# Substitutions in a minibinder against a Paenibacillus phasin domain protein

The target is a phasin domain-containing protein from an unclassified Paenibacillus.

Target sequence: MVTSSQVSGYSTQCTELIRSAQACSSEMSQSIKGMTSYWNEMGQAQFAAECQSWIKAMNEVQRQLSQVQTSLNQYSNQLKQEELAKEREAARQREQEAAARNAAKSSTTVKAK

Starting binder sequence: KKKDDDDDDKDFFKAFKDIFKKNAKKLYKALKKILKILEPAGGKGKKQIKKVKSIKDFLKKFDD

Backbone model:
């Protein structure tokens, strides 16, 4: 069973994963600086296009991770509401059982004759 | 000259792809942990599980 706190923790981890994906695409972009111009001048533009495709893939992973983080935050909130509702229902049931016990005690304690 | 340039380009592409693959492996491992937490949640977490799994499978394509 997963708790709201656990899901919230993994949403926080998504922030680090998003930063890692962004750092990766930045590192990849830096690594091909100058190489893009060189390949275009040599008539080999397909190498630059392929590298850009890989950079775009990591950028897409970053965008999808942001969507996952939003979904995890919403899920964590839903779990929190369910946890609170269960606590309220359990408190109501303890109250009702205590009242029933007291009513039964009063009925049992009143021994006529 | 052309053959030697082609070999240098292959070495560059390998290093470039290794940057991606190294980071993709880190992300893949983290997403596997998230899936292990979410999968016992079952039906209530199914949308989130599906999204995380989609990203994981996409990243796995680049493990090669």
């Amino acid at each position: 069973m997963v708790t709201s706190s656990q899901v919230s923790g993994y949403s926080t981890q998504c922030t680090e994963l998003i930063r890692s994906a962004q750092a990766c695409s930045s590192e990849m972009s830096q690594s091909i600086k100058g190489m893009t111009s060189y390949w275009n001048e040599m008539g080999q533009a397909q190498f630059a296009a392929e590298c850009q495709s890989w950079i775009k893939a990591m950028n897409e992973v970053q965008r999808q991770l942001s969507q996952v983080q939003t979904s995890l935050n919403q899920y964590s909130n839903q779990l929190k509401q369910e946890e609170l509702a269960k606590e309220r229902e359990a408190a109501r049931q303890r109250e009702q059982e205590a009242a029933a016990r007291n009513a039964a005690k009063s009925s049992t304690t009143v021994k006529a004759k | 000259k052309k053959k030697d340039d082609d070999d240098d380009d292959k070495d560059f592409f390998k290093a470039f792809k290794d940057i991606f693959k190294k980071n993709a492996k880190k992300l893949y491992k983290a997403l596997k942990k998230i899936l292990k937490i979410l999968e016992p949640a079952g039906g209530k977490g199914k949308k989130q599980i599906k999204k995380v799994k989609s990203i994981k499978d996409f990243l796995k394509k680049f493990d090669d």

Nothing here was measured: every structure and every effect on binding is a model's prediction.

## Trial 1

Q: Does changing the binder's lysine 33 to glutamate and leucine 59 to lysine favour predicted binding or disfavour it?

A: It disfavours it, and the starting sequence remains the working design. Lys33 only grazes the target's Tyr10, while Leu59, in the binder's second helix, rests on the target's Val61. The variant has no reliable pose, but a charge against that hydrophobic valine is a plausible cost.

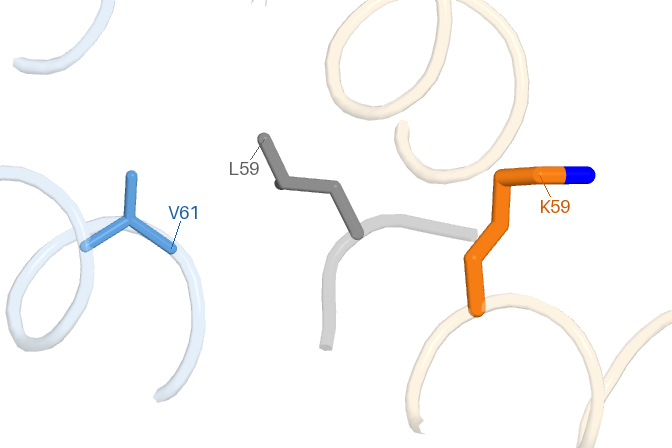
Leucine 59 to lysine near the target's Val61, overlaid on the earlier pose, with the old side chain gray, the new one orange and target residues blue. Throughout, dashed lines are the polar contacts of just the one model drawn; a bond that most other predictions lack is treated as absent in the text.

## Trial 2

Q: Could changing the binder's phenylalanine 16 to leucine and phenylalanine 20 to methionine boost predicted affinity?

A: No, it is predicted to reduce binding greatly, and both are dropped. These first-helix rings share the target's Met28 and Trp54. Phe16 also reaches the target's Ile32, Cys51 and Ile55, and Phe20 its Ala57 and Met58. Losing both rings may underfill this hydrophobic surface, though no dependable pose shows which loss matters.

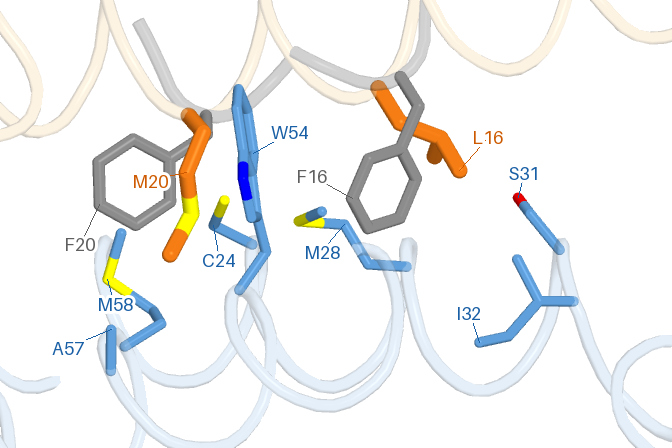
Phenylalanine 16 to leucine and phenylalanine 20 to methionine, with the target's Met28, Ile32, Trp54 and Met58.

## Trial 3

Q: May I ask whether changing the binder's phenylalanine 16 to leucine and alanine 41 to isoleucine is bad news for predicted binding?

A: Yes, the prediction is bad news, so neither is kept. Ala41 lies in the loop between the binder's helices, against the target's Tyr75, where a branched side chain might crowd. The variant's placement is uncertain, and that effect cannot be separated from the loss of the Phe16 ring.

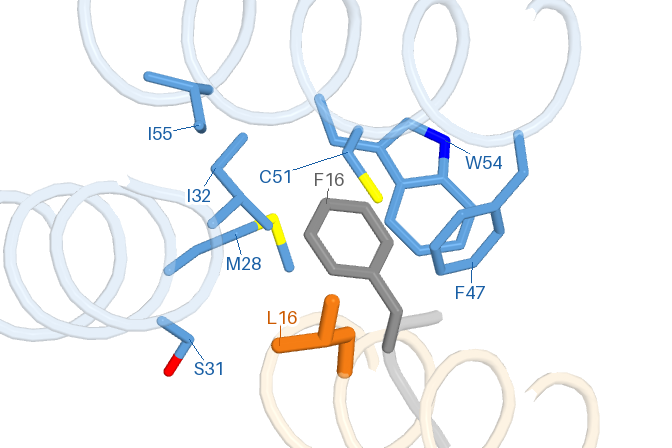
Phenylalanine 16 to leucine, with the target's Met28, Ile32, Cys51 and Trp54.

## Trial 4

Q: Relative to the working design, would changing the binder's phenylalanine 16 to leucine, asparagine 23 to threonine and isoleucine 55 to leucine be expected to raise or lower binding?

A: Raise it greatly, by the model's estimate, and all three enter the working design. Leu16 retains only the target's Met28 and Cys51, while the binder's Phe13 picks up the target's Glu50 and Trp54. Thr23 keeps the target's Cys24 and adds Met58, and Leu55 adds the target's Val61 to Gln64 and Leu65. The binder's Lys26 gains a hydrogen bond to the target's Ser20, although Lys17 loses its salt bridge to the target's Glu50.

Better hydrophobic fit along both helices may explain the gain. No substitution earns the credit alone, but leucine is evidently acceptable at position 16 in this company.

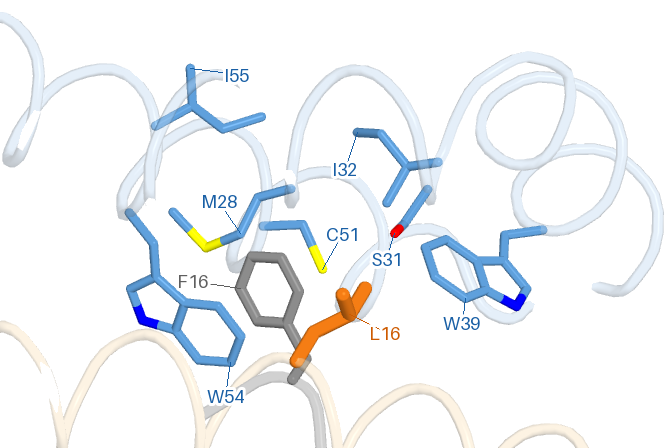
Phenylalanine 16 to leucine, with the target's Met28, Trp39, Cys51 and Trp54.

## Trial 5

Q: How does predicted affinity change with the binder's phenylalanine 20 to leucine and lysine 44 to tyrosine?

A: It falls steeply, and the pair is discarded. Phe20 spans the target's Met28, Trp54, Ala57 and Met58, while Lys44 pairs with the target's Glu82. Leucine offers less surface and tyrosine has no positive charge, so either could hurt. There is no trustworthy pose to check.

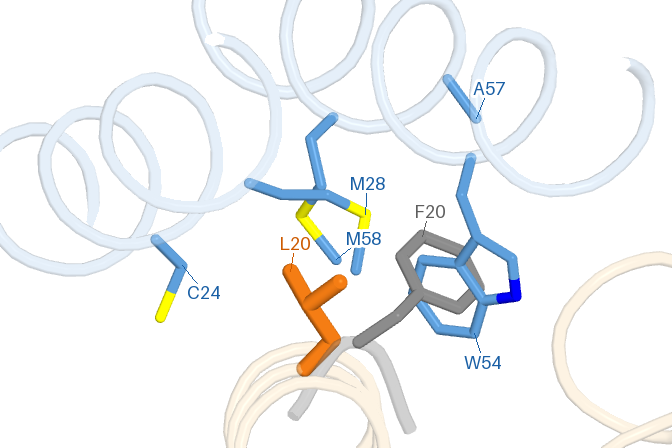
Phenylalanine 20 to leucine, with the target's Met28, Trp54, Ala57 and Met58.

## Trial 6

Q: Does changing the binder's alanine 41 to aspartate and glycine 45 to alanine favour predicted binding or disfavour it?

A: It favours it, and both join the working design. Asp41 keeps alanine's contact with the target's Val2 and adds a hydrogen bond to its Tyr75. Ala45 settles against that tyrosine, which glycine hardly reached. The pair seems to suit tyrosine's polar hydroxyl and nonpolar ring, and alanine may also steady the second helix. The binder's Phe20 loses the target's Met28.

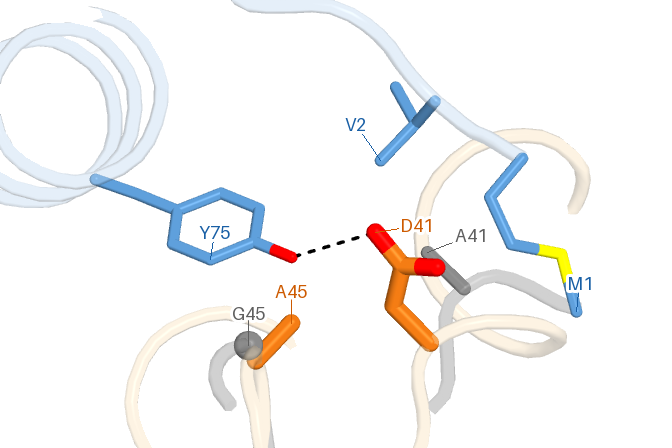
Alanine 41 to aspartate and glycine 45 to alanine, with the target's Val2 and Tyr75.

## Trial 7

Q: Could changing the binder's lysine 17 to isoleucine and leucine 27 to tyrosine strengthen predicted binding?

A: No, it is expected to weaken it severely, so the working design stands. Lys17 lies along the target's Trp54, and Leu27 meets its Leu17 and Met58. Tyrosine may be too bulky or polar there, and isoleucine lacks lysine's reach, but the model cannot place this variant with confidence.

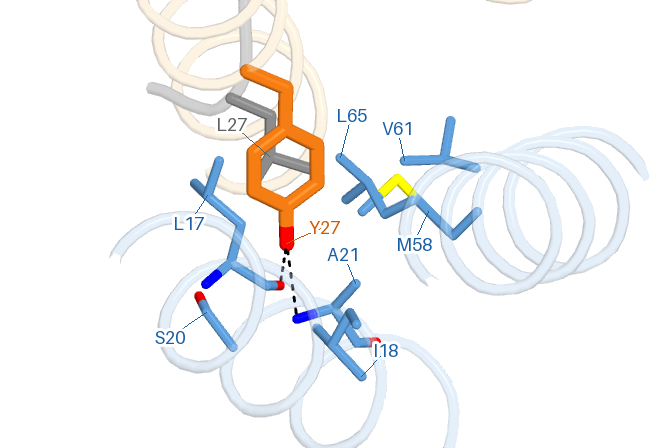
Leucine 27 to tyrosine, with the target's Leu17, Met58, Val61 and Leu65.

## Trial 8

Q: Would you mind telling me whether changing the binder's leucine 38 to phenylalanine and lysine 44 to isoleucine is bad news for predicted binding?

A: Yes, very bad news in the model, and neither is retained. Leu38 touches the target's Leu72 and Tyr75, whereas Phe38 shifts to Val68 and Leu72. Ile44 gives up lysine's contact with the target's Tyr75 and only brushes Gln78. The binder's Ala45 and Gln48 also leave that tyrosine, and Gln48 loses its hydrogen bond to the target's Ser71 backbone. The whole cluster around the tyrosine appears to loosen.

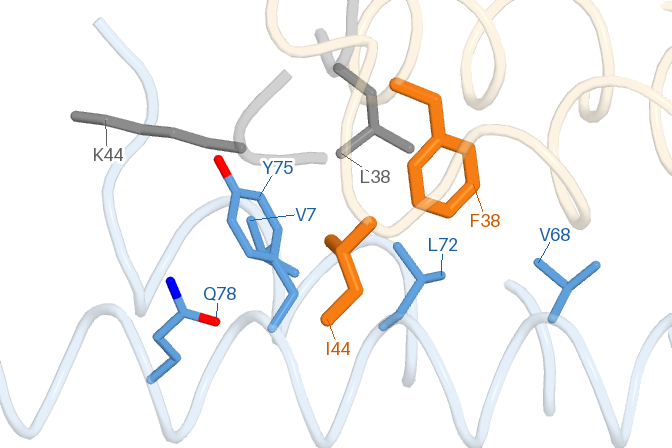
Leucine 38 to phenylalanine and lysine 44 to isoleucine, with the target's Val68, Leu72, Tyr75 and Gln78.

## Trial 9

Q: Would changing the binder's isoleucine 19 to threonine, lysine 51 to arginine and phenylalanine 62 to valine be expected to raise or lower binding?

A: Lower it sharply, the model predicts, and all are set aside. Position 19 loses its faint touch on the target's Cys24, and Val62 falls short of the target's Ala57, which phenylalanine reaches. Arg51 trades packing on the target's Ser71 for a hydrogen bond to Gln67, while the binder's Asp41 loses its bond to the target's Tyr75. The new bond apparently cannot offset these losses.

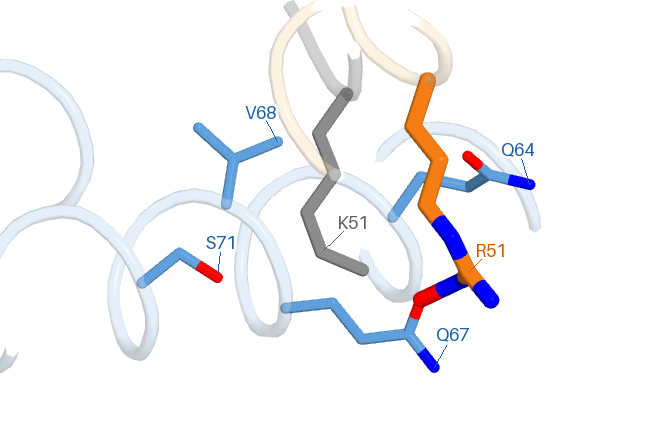
Lysine 51 to arginine, with the target's Gln67, Val68 and Ser71.

## Trial 10

Q: What happens to predicted affinity with the binder's isoleucine 37 to lysine and alanine 45 to valine?

A: It falls, and the working design is unchanged. Lys37 keeps isoleucine's contact with the target's Tyr10 but loses Val2. Val45 still meets the target's Tyr75, yet the binder's Gln48 leaves that ring, perhaps nudged by the branched side chain. Other contacts form, including a hydrogen bond from the binder's Asp41 to the target's Val2 backbone, so contacts only partly explain the decline.

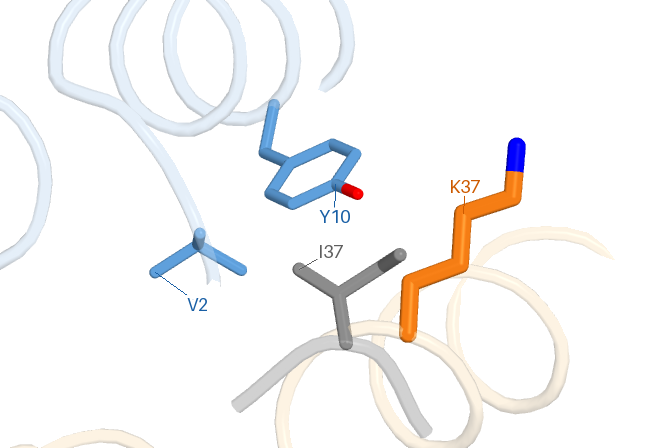
Isoleucine 37 to lysine, with the target's Val2 and Tyr10.

## Trial 11

Q: Does changing the binder's alanine 24 to leucine, leucine 55 to asparagine and phenylalanine 58 to tryptophan favour predicted binding or disfavour it?

A: It strongly disfavours it, and none is carried forward. Leu24 reaches the target's Met58 and Val61, where alanine merely skimmed Met58. Trp58 keeps phenylalanine's partners, the target's Ala57, Glu60 and Val61. Asn55 hydrogen-bonds to the target's Gln64 but abandons Val61 and Leu65. A polar group on that hydrophobic patch is a likely cost, though the added bulk may contribute.

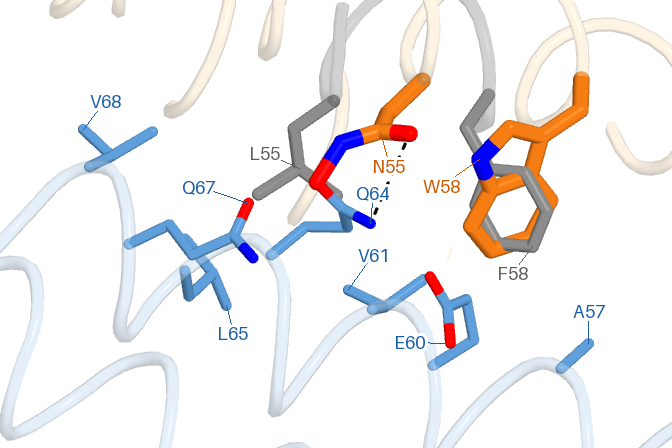
Leucine 55 to asparagine and phenylalanine 58 to tryptophan, with the target's Ala57, Val61, Gln64 and Leu65.

## Trial 12

Q: Could changing the binder's phenylalanine 20 to leucine and threonine 23 to valine boost predicted affinity?

A: No, computed affinity drops heavily, and both are set aside. Phe20 covers the target's Trp54, Ala57 and Met58, and Thr23 touches its Cys24 and Met58. No firm pose emerges. Valine is close to threonine in shape, so suspicion falls on the missing ring, whose removal also accompanied the declines in trials 2 and 5.

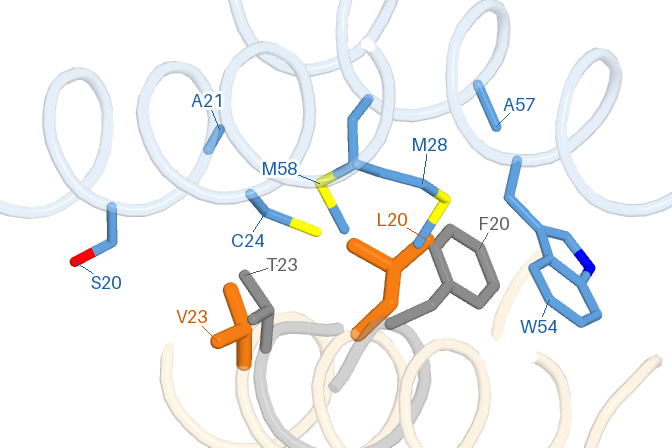
Phenylalanine 20 to leucine and threonine 23 to valine, overlaid on the earlier pose, with the target's Cys24, Trp54 and Met58.

## Trial 13

Q: If I may ask, is changing the binder's leucine 27 to tyrosine and isoleucine 34 to leucine bad news for modelled binding?

A: Yes, a large loss is predicted, so neither stays. Leu27 sits against the target's Leu17 and Met58, and Ile34 bridges its Tyr10 and Leu72. The new pose is unreliable. Tyr27 recurs from trial 7 and may fit poorly, although the altered branching at position 34 could also matter.

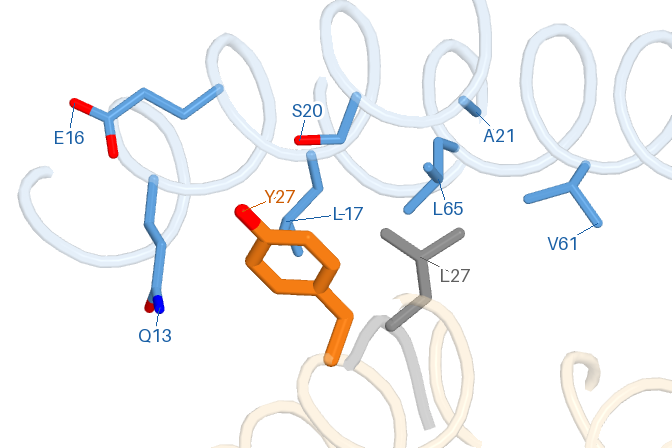
Leucine 27 to tyrosine, overlaid on the earlier pose, with the target's Leu17, Ala21 and Leu65.

## Trial 14

Q: Would changing the binder's leucine 27 to lysine and isoleucine 34 to tryptophan be expected to raise or lower binding?

A: Lower it greatly, according to the prediction, and the working design stands. Lysine would bring a charge to the target's Leu17 and Met58, and tryptophan might overfill the space by its Tyr10 and Leu72. Both sites seem to prefer compact hydrophobic residues, though no credible pose confirms this.

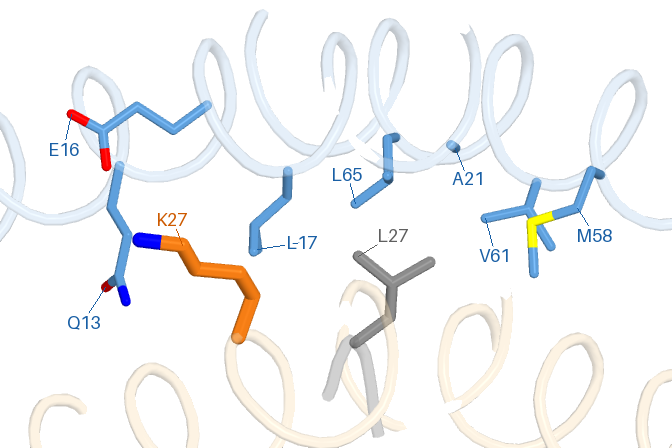
Leucine 27 to lysine, overlaid on the earlier pose, with the target's Leu17, Met58 and Leu65.

## Trial 15

Q: How does predicted affinity respond to the binder's phenylalanine 13 to isoleucine, lysine 17 to methionine and lysine 44 to isoleucine?

A: It drops a long way, and all three are discarded. Ile13 keeps the target's Phe47 and gains Trp39, but loses Glu50, Cys51 and Trp54. Met17 and Ile44 preserve the lysines' contacts with the target's Trp54 and Tyr75, respectively. The binder's Asp9 also loses its hydrogen bond to the target's Tyr38. Removing the broad ring looks costly, though two positive charges go with it.

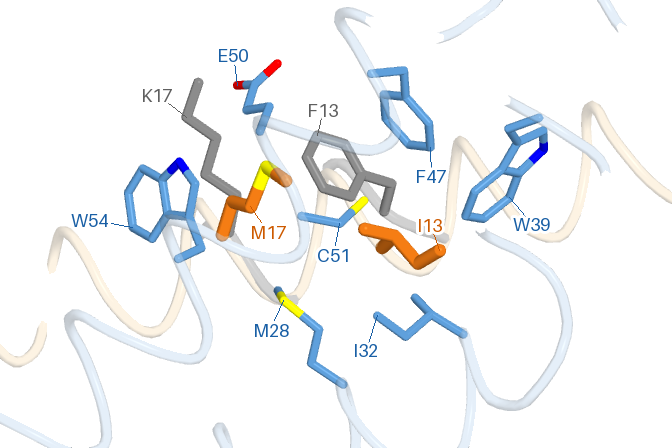
Phenylalanine 13 to isoleucine and lysine 17 to methionine, with the old binder overlaid on the new pose, near the target's Trp39, Phe47 and Trp54.

## Trial 16

Q: Does changing the binder's threonine 23 to leucine and leucine 55 to phenylalanine favour predicted binding or disfavour it?

A: It disfavours it heavily, and neither is kept. Position 23 moves from the target's Cys24 and Met58 to Ser20 and Ala21. Phe55 adds the target's Val68 to leucine's contacts. Farther off, the binder's Phe12 loses the target's Met35 and Trp39, and Asp9 its bond to the target's Tyr38. The larger side chains may push the binder out of register.

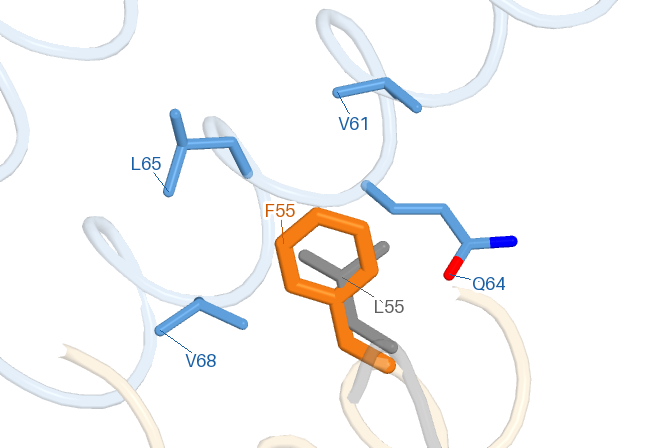
Leucine 55 to phenylalanine, with the target's Val61, Gln64, Leu65 and Val68.

## Trial 17

Q: Could changing the binder's lysine 44 to arginine and aspartate 63 to methionine strengthen predicted binding?

A: Yes, it is predicted to do so, and both enter the working design. Lys44 was resting on the target's Tyr75, whereas Arg44 forms a salt bridge with its Glu82, plausibly helped by arginine's reach. The binder's Asp41 now leans on the target's Tyr75, and Phe20 regains the target's Met28. Position 63 has no lasting contact in either form, but an indirect contribution remains possible.

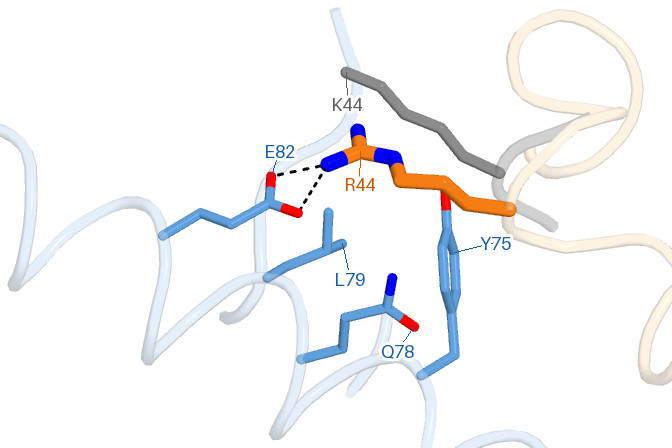
Lysine 44 to arginine, with the target's Tyr75, Gln78, Leu79 and Glu82.

## Trial 18

Q: May I ask whether changing the binder's aspartate 9 to glutamate and valine 52 to isoleucine is bad news for predicted binding?

A: No, the prediction is neither good nor bad, and the working design stays as it is. Glu9 preserves the packing and hydrogen bond with the target's Tyr38, and Ile52 still meets its Val68. Each adds a carbon while keeping its chemistry, which may explain the tolerance despite shifts in neighbouring contacts.

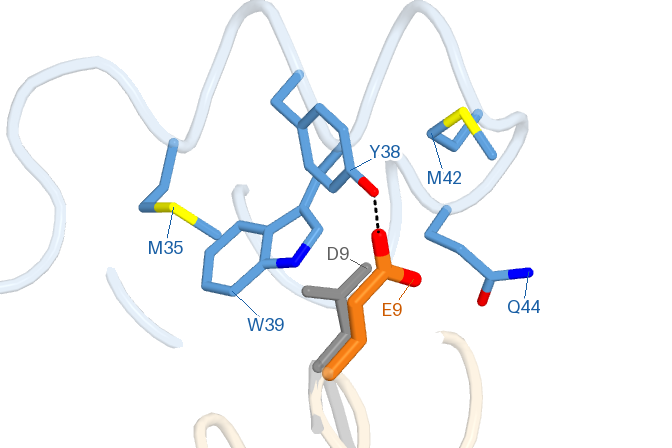
Aspartate 9 to glutamate, with the target's Met35, Tyr38 and Trp39.

## Trial 19

Q: Would changing the binder's alanine 30 to leucine, aspartate 41 to tyrosine and phenylalanine 62 to leucine be expected to raise or lower binding?

A: Lower it substantially, in the model, so none is adopted. Ala30 lies against the target's Leu17, Asp41 hydrogen-bonds to its Tyr75, and Phe62 touches its Ala57. Crowding at the first two sites or reduced reach at the third could be responsible, but the pose is too uncertain to say.

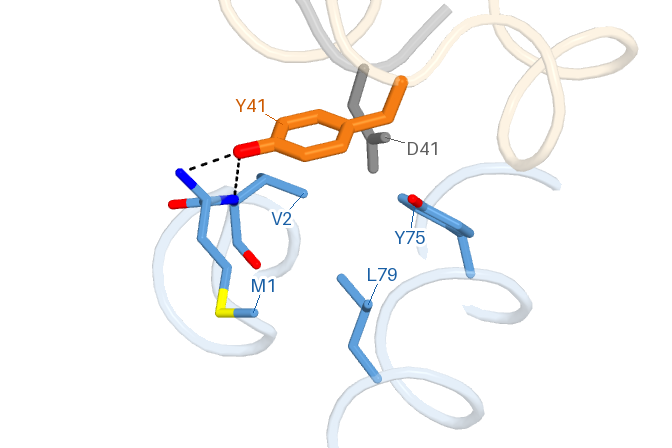
Aspartate 41 to tyrosine, with the target's Val2, Tyr75 and Leu79.

## The final design

The best design combines the substitutions from trials 4, 6 and 17. It is predicted to bind far better than the start, with a confidently modelled interface.

Final binder sequence: KKKDDDDDDKDFFKALKDIFKKTAKKLYKALKKILKILEPDGGRAKKQIKKVKSLKDFLKKFMD

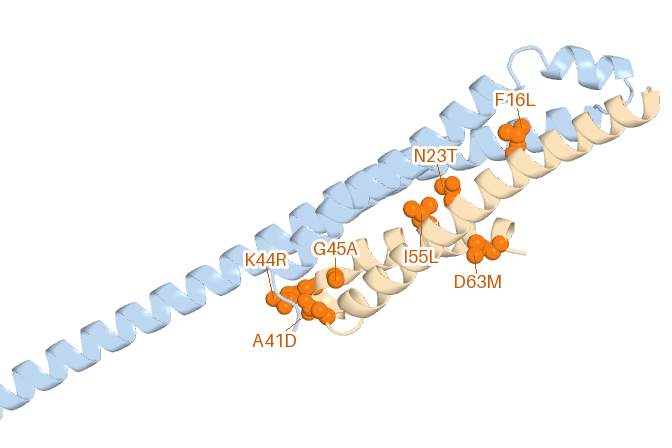
The final complex, with the target pale blue, the binder pale orange and side chains that differ from the start as orange spheres.

## What this target wants from a binder

The predictions favour two helices presenting a closely fitted hydrophobic face, though substitutions came in groups and individual preferences are inferred. The first helix does best with aromatic Phe13 and Phe20 around the target's Trp54, leucine at 16, small Thr23 by the target's Cys24, and compact Leu27 and Ile34 against the target's Leu17 and Tyr10. On the second, Leu55, Phe58 and Leu59 cover the target's Val61, with Phe62 reaching the target's Ala57.

Around the target's Tyr75, the favoured binder residues are Leu38, a hydrogen-bonding Asp41, a small Ala45 and Gln48, which also bonds to the target's Ser71. A long, positive Arg44 complements the target's Glu82, and an acidic residue at binder position 9 suits the target's Tyr38.

The predictions argue against removing the binder's rings at 13, 20 or 62, putting polar or charged groups at 27, 55 or 59, adding much bulk at 23, 27, 34, 38 or 55, and giving up the positive charge at 44.